Q: Which surface of the target, an actinomycete muconolactone delta-isomerase, does this nanobody cover?

The target sequence is: MEFLVTMTTHVPDGTPPDTVDDVRAREAAHSRELAEQGHLLRLWRPPLQPGEWRTLGLFAATDAEELERVLASMPLRIWRIDEVTPLSPHPNDPAGHSK

The starting nanobody is: EVQLVESGGGLVQPGGSLRLSCAASGFTSIGGYRIGWVRRAPGKGEELVARIIPYNGNTYYADSVKGRFTISADISKNTAYLQMNSLRVEDTAVYYCARFMIFSGGPDPPLIWGQGTLVTVSS

Co-folded model of the target and the binder:
């Protein structure tokens, strides 16, 4: 199954900038690992106001339970609200895999 | 491994108050999840009582408890609270703390349930 995940990050006030940088670096490395495993397919940045931190991700997992394990493995999860939209194939998808 | 540890139940007279606690243990913050209470009364099904997303404060209350119950969270203690005021005999139930994923356009899948705590409201 595929899932569109809106990942909104809220770093607690007073978190040292070098701690944030470390988590960001570990997140980037982990995202590459998830992509190699076939779990992370796409990432996008939506329009954002100053100070907002939000990313849209397309994830593949067998079910919601596996998706939660994938999301929970990401370093940034400690500061993140993840809103999940499960996706089904659309008959008019230009990729043509859903007829 | 994440566990939910519930406390605060007991016997109380009508009109009384109780405060339920739900402490999450393990590595995962409650801040980004939907956490709350579901209750089961004798002869009735489950009722979602209240829930909160701690990071943004988004709350829900069942109509049967609005104005009497208040849900809150302390992220630094990884704990959610349900303040139950003006208790009635009808509030007698086993109260289960639960943690859910946040789904758009559908029911939130449950991830973890507590063991339940009994609240008895009786003269």
């Amino acid at each position: 199954m595929e899932f569109l995940v809106t990942m909104t990050t809220h770093v607690p006030d007073g978190t040292p900038p070098d701690t944030v940088d470390d988590v960001r670096a570990r997140e980037a490395a982990h995202s590459r690992e998830l992509a190699e495993q076939g779990h992370l397919l796409r990432l996008w940045r939506p329009p954002l106001q100053p100070g907002e931190w939000r990313t849209l991700g397309l994830f593949a997992a067998t079910d919601a339970e596996e998706l939660e394990r994938v999301l929970a493995s990401m370093p940034l999860r400690i500061w993140r609200i993840d809103e999940v939209t499960p996706l089904s194939p659309h008959p008019n998808d230009p990729a043509g895999h859903s007829k | 491994e994440v566990q939910l540890v519930e406390s605060g139940g007991g016997l109380v007279q009508p009109g009384g108050s109780l405060r339920l606690s739900c402490a999450a243990s393990g590595f995962t913050s409650i801040g980004g999840y939907r956490i709350g209470w579901v209750r089961r009364a004798p002869g009735k099904g489950e009722e979602l009582v209240a829930r909160i997303i701690p990071y943004n404060g988004n709350t829900y209350y069942a109509d049967s408890v609005k104005g009497r119950f208040t849900i809150s969270a302390d992220i630094s203690k990884n704990t959610a609270y349900l303040q139950m005021n003006s208790l009635r005999v009808e509030d007698t139930a086993v109260y289960y703390c639960a943690r859910f994923m946040i789904f758009s356009g559908g029911p939130d899948p449950p991830l973890i349930w507590g063991q339940g705590t009994l609240v008895t409201v009786s003269s």

A: It covers a strand, R80 to P86, and neighbouring helical residues including A64, E68 and R77 to W79. Numbering is sequential along each chain, with no antibody scheme. All binding outcomes and structures here come from computation rather than measurement.

Q: What does Y55→R + I102→K do to the nanobody?

A: Predicted affinity falls sharply. In the baseline, CDR2's Y55 rests against target W79, R80 and I81, while CDR3's I102 touches E83 and pairs its backbone with V84. The candidate has no reliable placement, and neither new charge can be blamed alone.

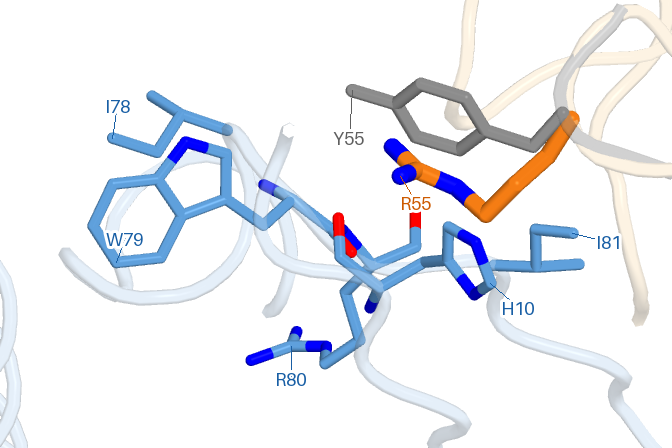
Y55→R overlaid on the earlier pose near W79, R80 and I81, with the old side chain gray, the new one orange and target residues blue. Each close-up shows one of several predicted models, with close polar atoms joined by dashes; the text follows the consensus of the predictions, so the two can differ.

Q: And Y55→L?

A: It outperforms in silico and becomes the baseline. Leucine gives up tyrosine's hydrogen bond to the target's I78 backbone but still meets W79, R80 and I81, suggesting that nonpolar packing is enough here. Binder R99 also gains a salt bridge to target E68.

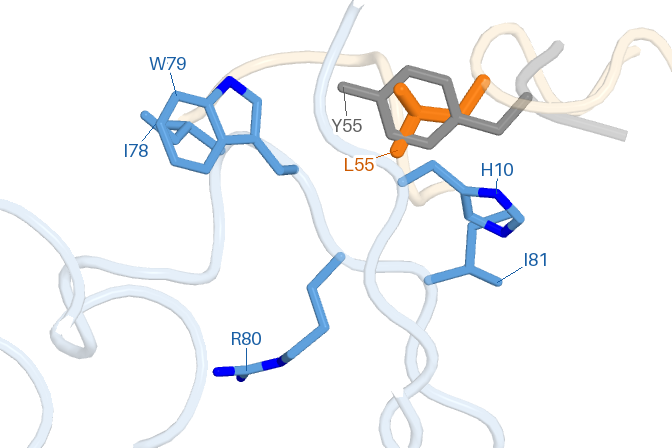
Y55→L beside target I78, W79, R80 and I81.

Q: What about R34→Y in CDR1?

A: This edit is expected to enhance affinity and is kept. Neither residue touches the target steadily, and the bridge from binder R99 to E68 disappears, so the contacts do not explain the gain.

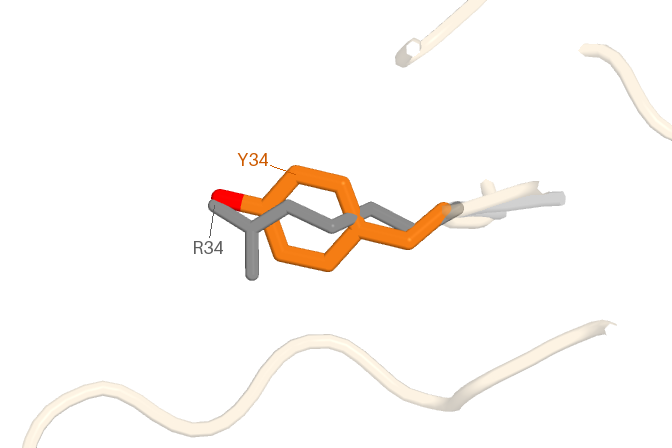
R34→Y, with no target residue near enough to draw.

Q: How does N56→L + I102→P fare?

A: It underperforms badly in silico. Binder N56 ordinarily leans on target I81, but this candidate's contacts are uncertain. Proline lacks a backbone NH and could disrupt the pairing with target V84, though its effect is not isolated.

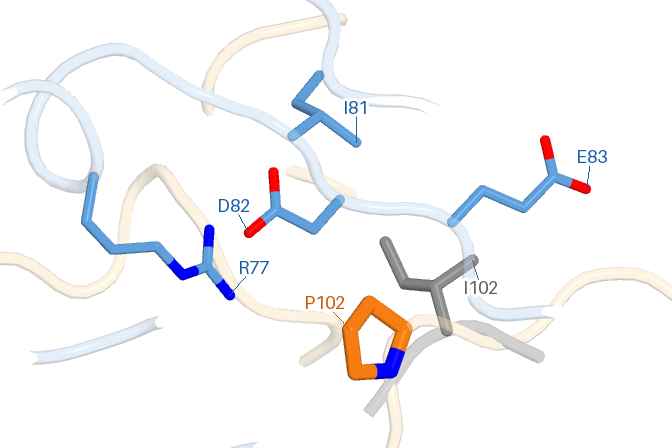
I102→P overlaid on the earlier pose near target I81, D82 and E83.

Q: What comes of Y33→R + I102→V?

A: Predicted affinity drops steeply. The baseline's Y33 lies against target E68 and R77 and hydrogen-bonds to both, while valine would shorten the side chain beside E83. With no dependable pose, either edit could be responsible.

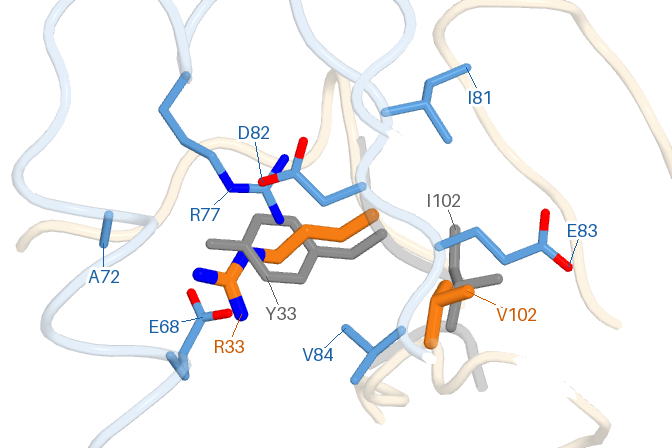
Y33→R + I102→V overlaid on the earlier pose near target E68, R77 and E83.

Q: And L111→H in CDR3?

A: It is expected to reduce affinity. Leucine sits against target E68, whereas histidine finds no lasting partner. Binder Y33 also loses its packing against R77, and binder M101 against A64, so leucine may help seat the nanobody on the helical patch.

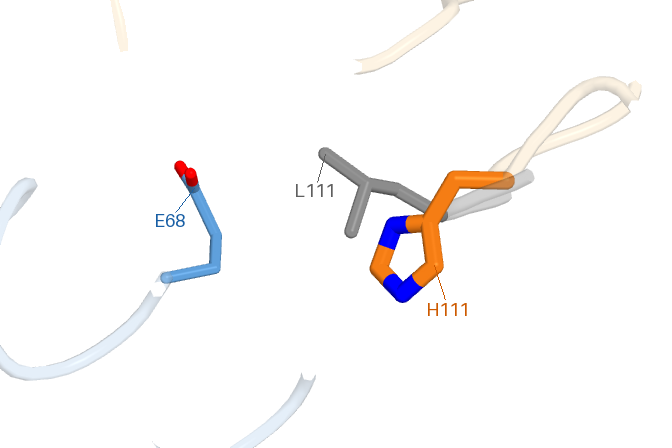
L111→H beside target E68.

Q: What does G32→S do in CDR1?

A: It underperforms by a wide margin in silico. Glycine only grazes target R77, R80, I81 and D82; serine presses against R77 and hydrogen-bonds to the backbones of R77 and R80. Those added contacts do not explain the loss. Perhaps the loop needs glycine's small size or backbone freedom.

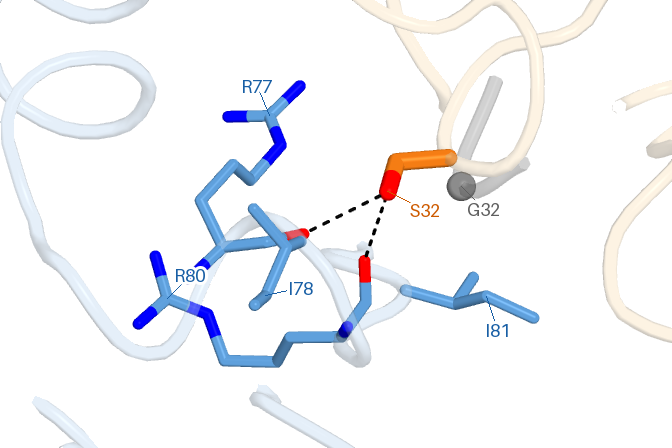
G32→S beside target R77, I78, R80 and I81.

Q: And G32→S + N56→G?

A: Predicted affinity falls far below the baseline, and no trustworthy pose emerges. Removing the side chain that meets target I81 does not rescue the serine edit.

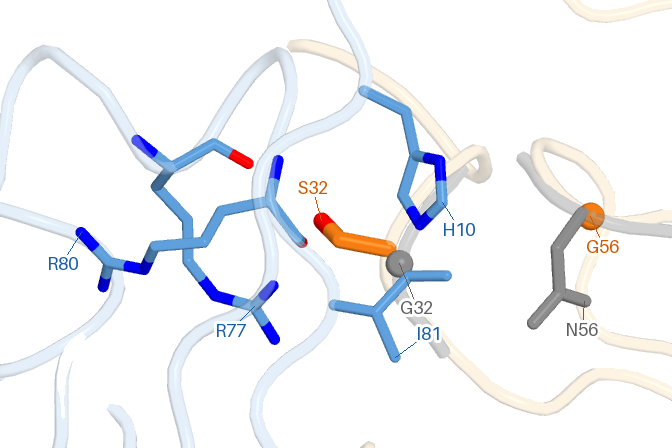
G32→S + N56→G overlaid on the earlier pose near target H10, R77, R80 and I81.

Q: What happens with Y33→R + S104→I?

A: Predicted affinity rises, and both edits enter the baseline. Binder R33 trades tyrosine's hydrogen bonds for salt bridges to target E68 and D82, despite the like charge of R80 nearby. Binder I104 loses serine's hydrogen bond to T85 but keeps the E83 contact and backbone pairing with V84. Matching the acidic pair is a plausible benefit, but neither edit earns sole credit.

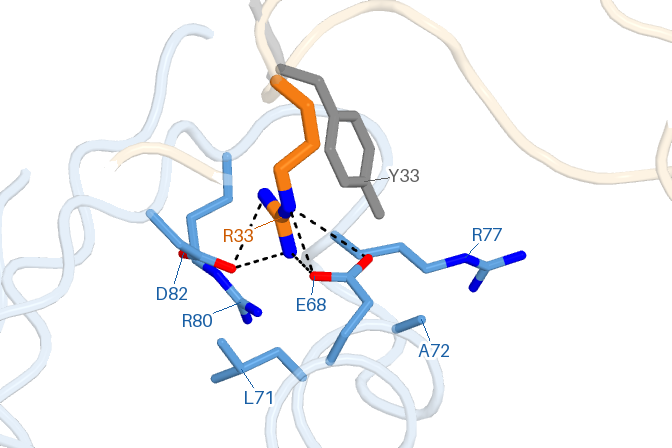
Y33→R among target E68, R77, R80 and D82.

Q: How about P109→K in CDR3?

A: A large reduction in affinity is expected. Both residues touch target A64. Binder R99 gains a salt bridge to E68 and binder M101 reaches V84, but R33 loses its bridge and packing with target D82. Proline's rigidity may hold the loop in a more favorable arrangement.

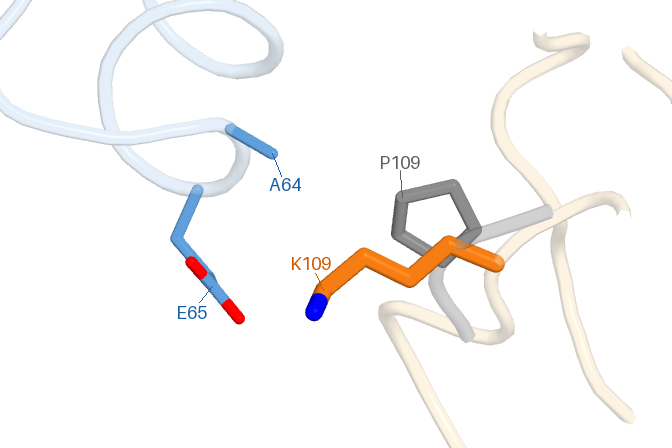
P109→K beside target A64 and E65.

Q: And N56→D?

A: Predicted affinity is essentially unchanged, so the baseline keeps asparagine. Aspartate is similar in size and also rests on target I81, apparently with little net effect from its charge.

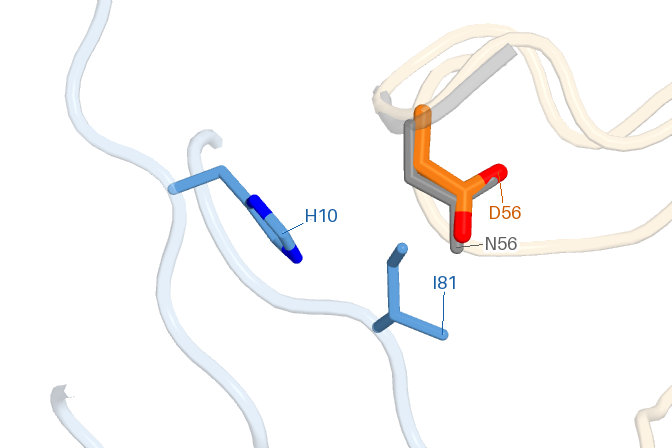
N56→D beside target H10 and I81.

Q: What does G32→S do on the present baseline?

A: Again it underperforms heavily in silico. Glycine brushes target R80, I81 and D82, while the serine candidate cannot be placed reliably. The penalty thus appears with either tyrosine or arginine next door.

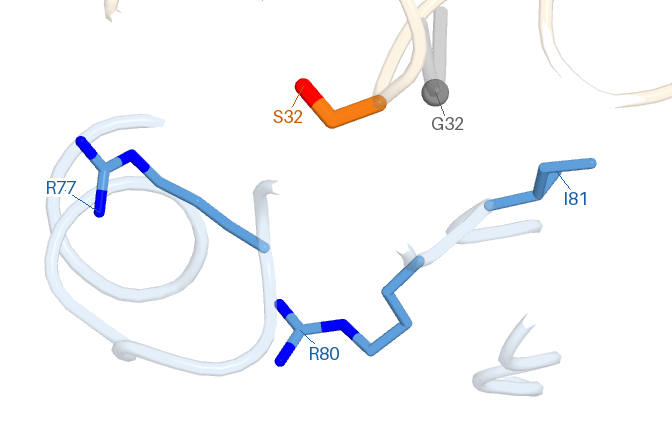
G32→S overlaid on the earlier pose near target R77, R80 and I81.

Q: And G32→P?

A: Modelled affinity falls sharply, leaving no dependable contacts to inspect. Proline adds bulk and restricts the backbone, so this fits a need for either room or flexibility.

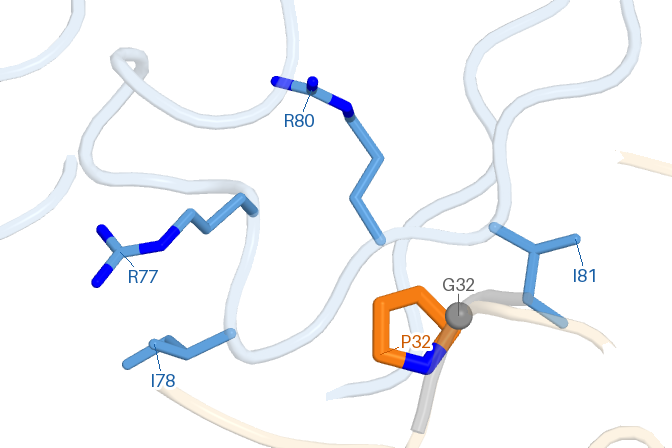
G32→P overlaid on the earlier pose near target R77, I78, R80 and I81.

Q: How does R33→Y + I102→V compare?

A: The pair is expected to reduce affinity greatly. Tyrosine restores hydrogen bonds to target E68 and R77 at the cost of the salt bridges, while valine keeps isoleucine's contacts with E83 and V84. Both candidates carrying V102 fare poorly, which casts suspicion on the shorter side chain without isolating it.

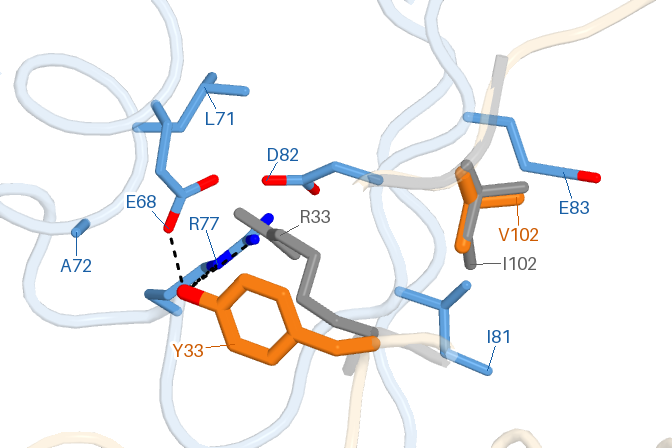
R33→Y + I102→V near target E68, R77, D82 and E83.

Q: What about G32→E + L55→R?

A: In silico it underperforms severely, with no settled placement. Glutamate may crowd the spot where glycine skims the target strand, and arginine puts a charge where leucine meets W79, R80 and I81. Either could contribute.

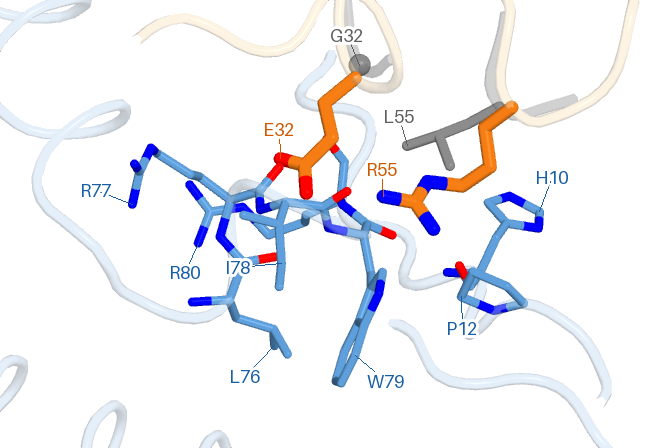
G32→E + L55→R overlaid on the earlier pose near target R77, I78, W79 and R80.

Q: And I102→N?

A: Predicted affinity plunges, and the pose becomes uncertain. Asparagine could in principle keep the backbone bond to target V84, so this single edit suggests that isoleucine's side chain matters, perhaps through packing against E83 or its preference for a strand conformation.

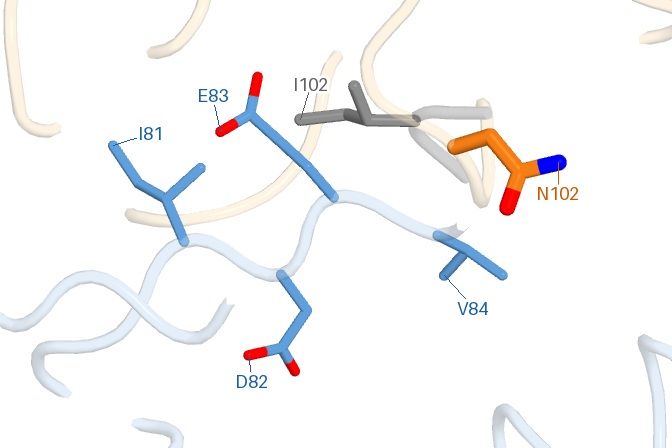
I102→N overlaid on the earlier pose near target I81, D82, E83 and V84.

Q: What does G32→S + N56→I give?

A: It gives a large fall in computed affinity. Serine makes only glancing contact, binder position 56 shifts from target I81 to H10, and binder L55 also reaches H10. Since serine alone is already costly, isoleucine's effect remains unclear.

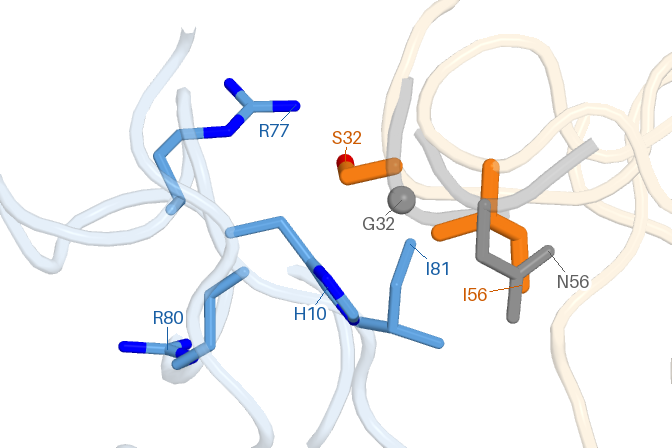
G32→S + N56→I near target H10, R77, R80 and I81.

Q: Which design comes out best overall?

A: The baseline carrying Y33→R + R34→Y + Y55→L + S104→I. It far outperforms the start in silico, and its interface is predicted with confidence.

Its sequence is: EVQLVESGGGLVQPGGSLRLSCAASGFTSIGGRYIGWVRRAPGKGEELVARIIPLNGNTYYADSVKGRFTISADISKNTAYLQMNSLRVEDTAVYYCARFMIFIGGPDPPLIWGQGTLVTVSS

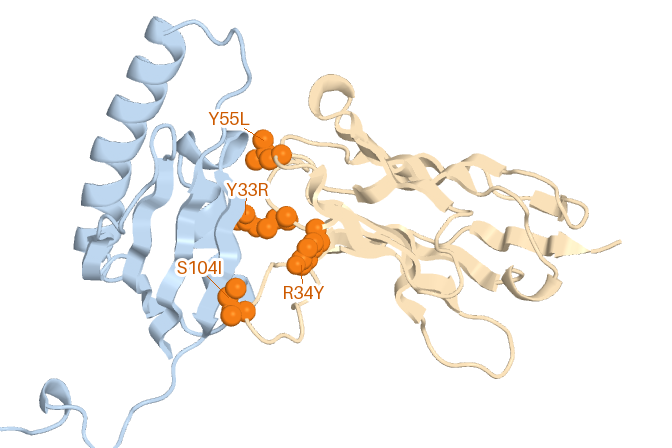
The final complex, with the target pale blue, the binder pale orange and side chains that differ from the start as orange spheres.

Q: What does this target want from a binder?

A: The predictions favor a CDR3 that runs along the target strand, with I102 and I104 bonding through their backbones to V84 and aromatic F103 against V84 and P86. The binder's nonpolar M101, P109 and L111 cover the helical patch around A64 and E68. In CDR2, I53 and L55 supply aliphatic packing around target I81, and position 56 accepts asparagine or aspartate. In CDR1, the favored design has arginine at 33 bridging target E68 and D82, a gain seen only together with I104, and tyrosine at 34 for reasons the contacts leave open.

The predictions also favor keeping glycine at binder position 32 and avoiding asparagine at 102, lysine at 109 and histidine at 111. Every candidate that replaces G32 or I102 does far worse in silico, even when it adds hydrogen bonds.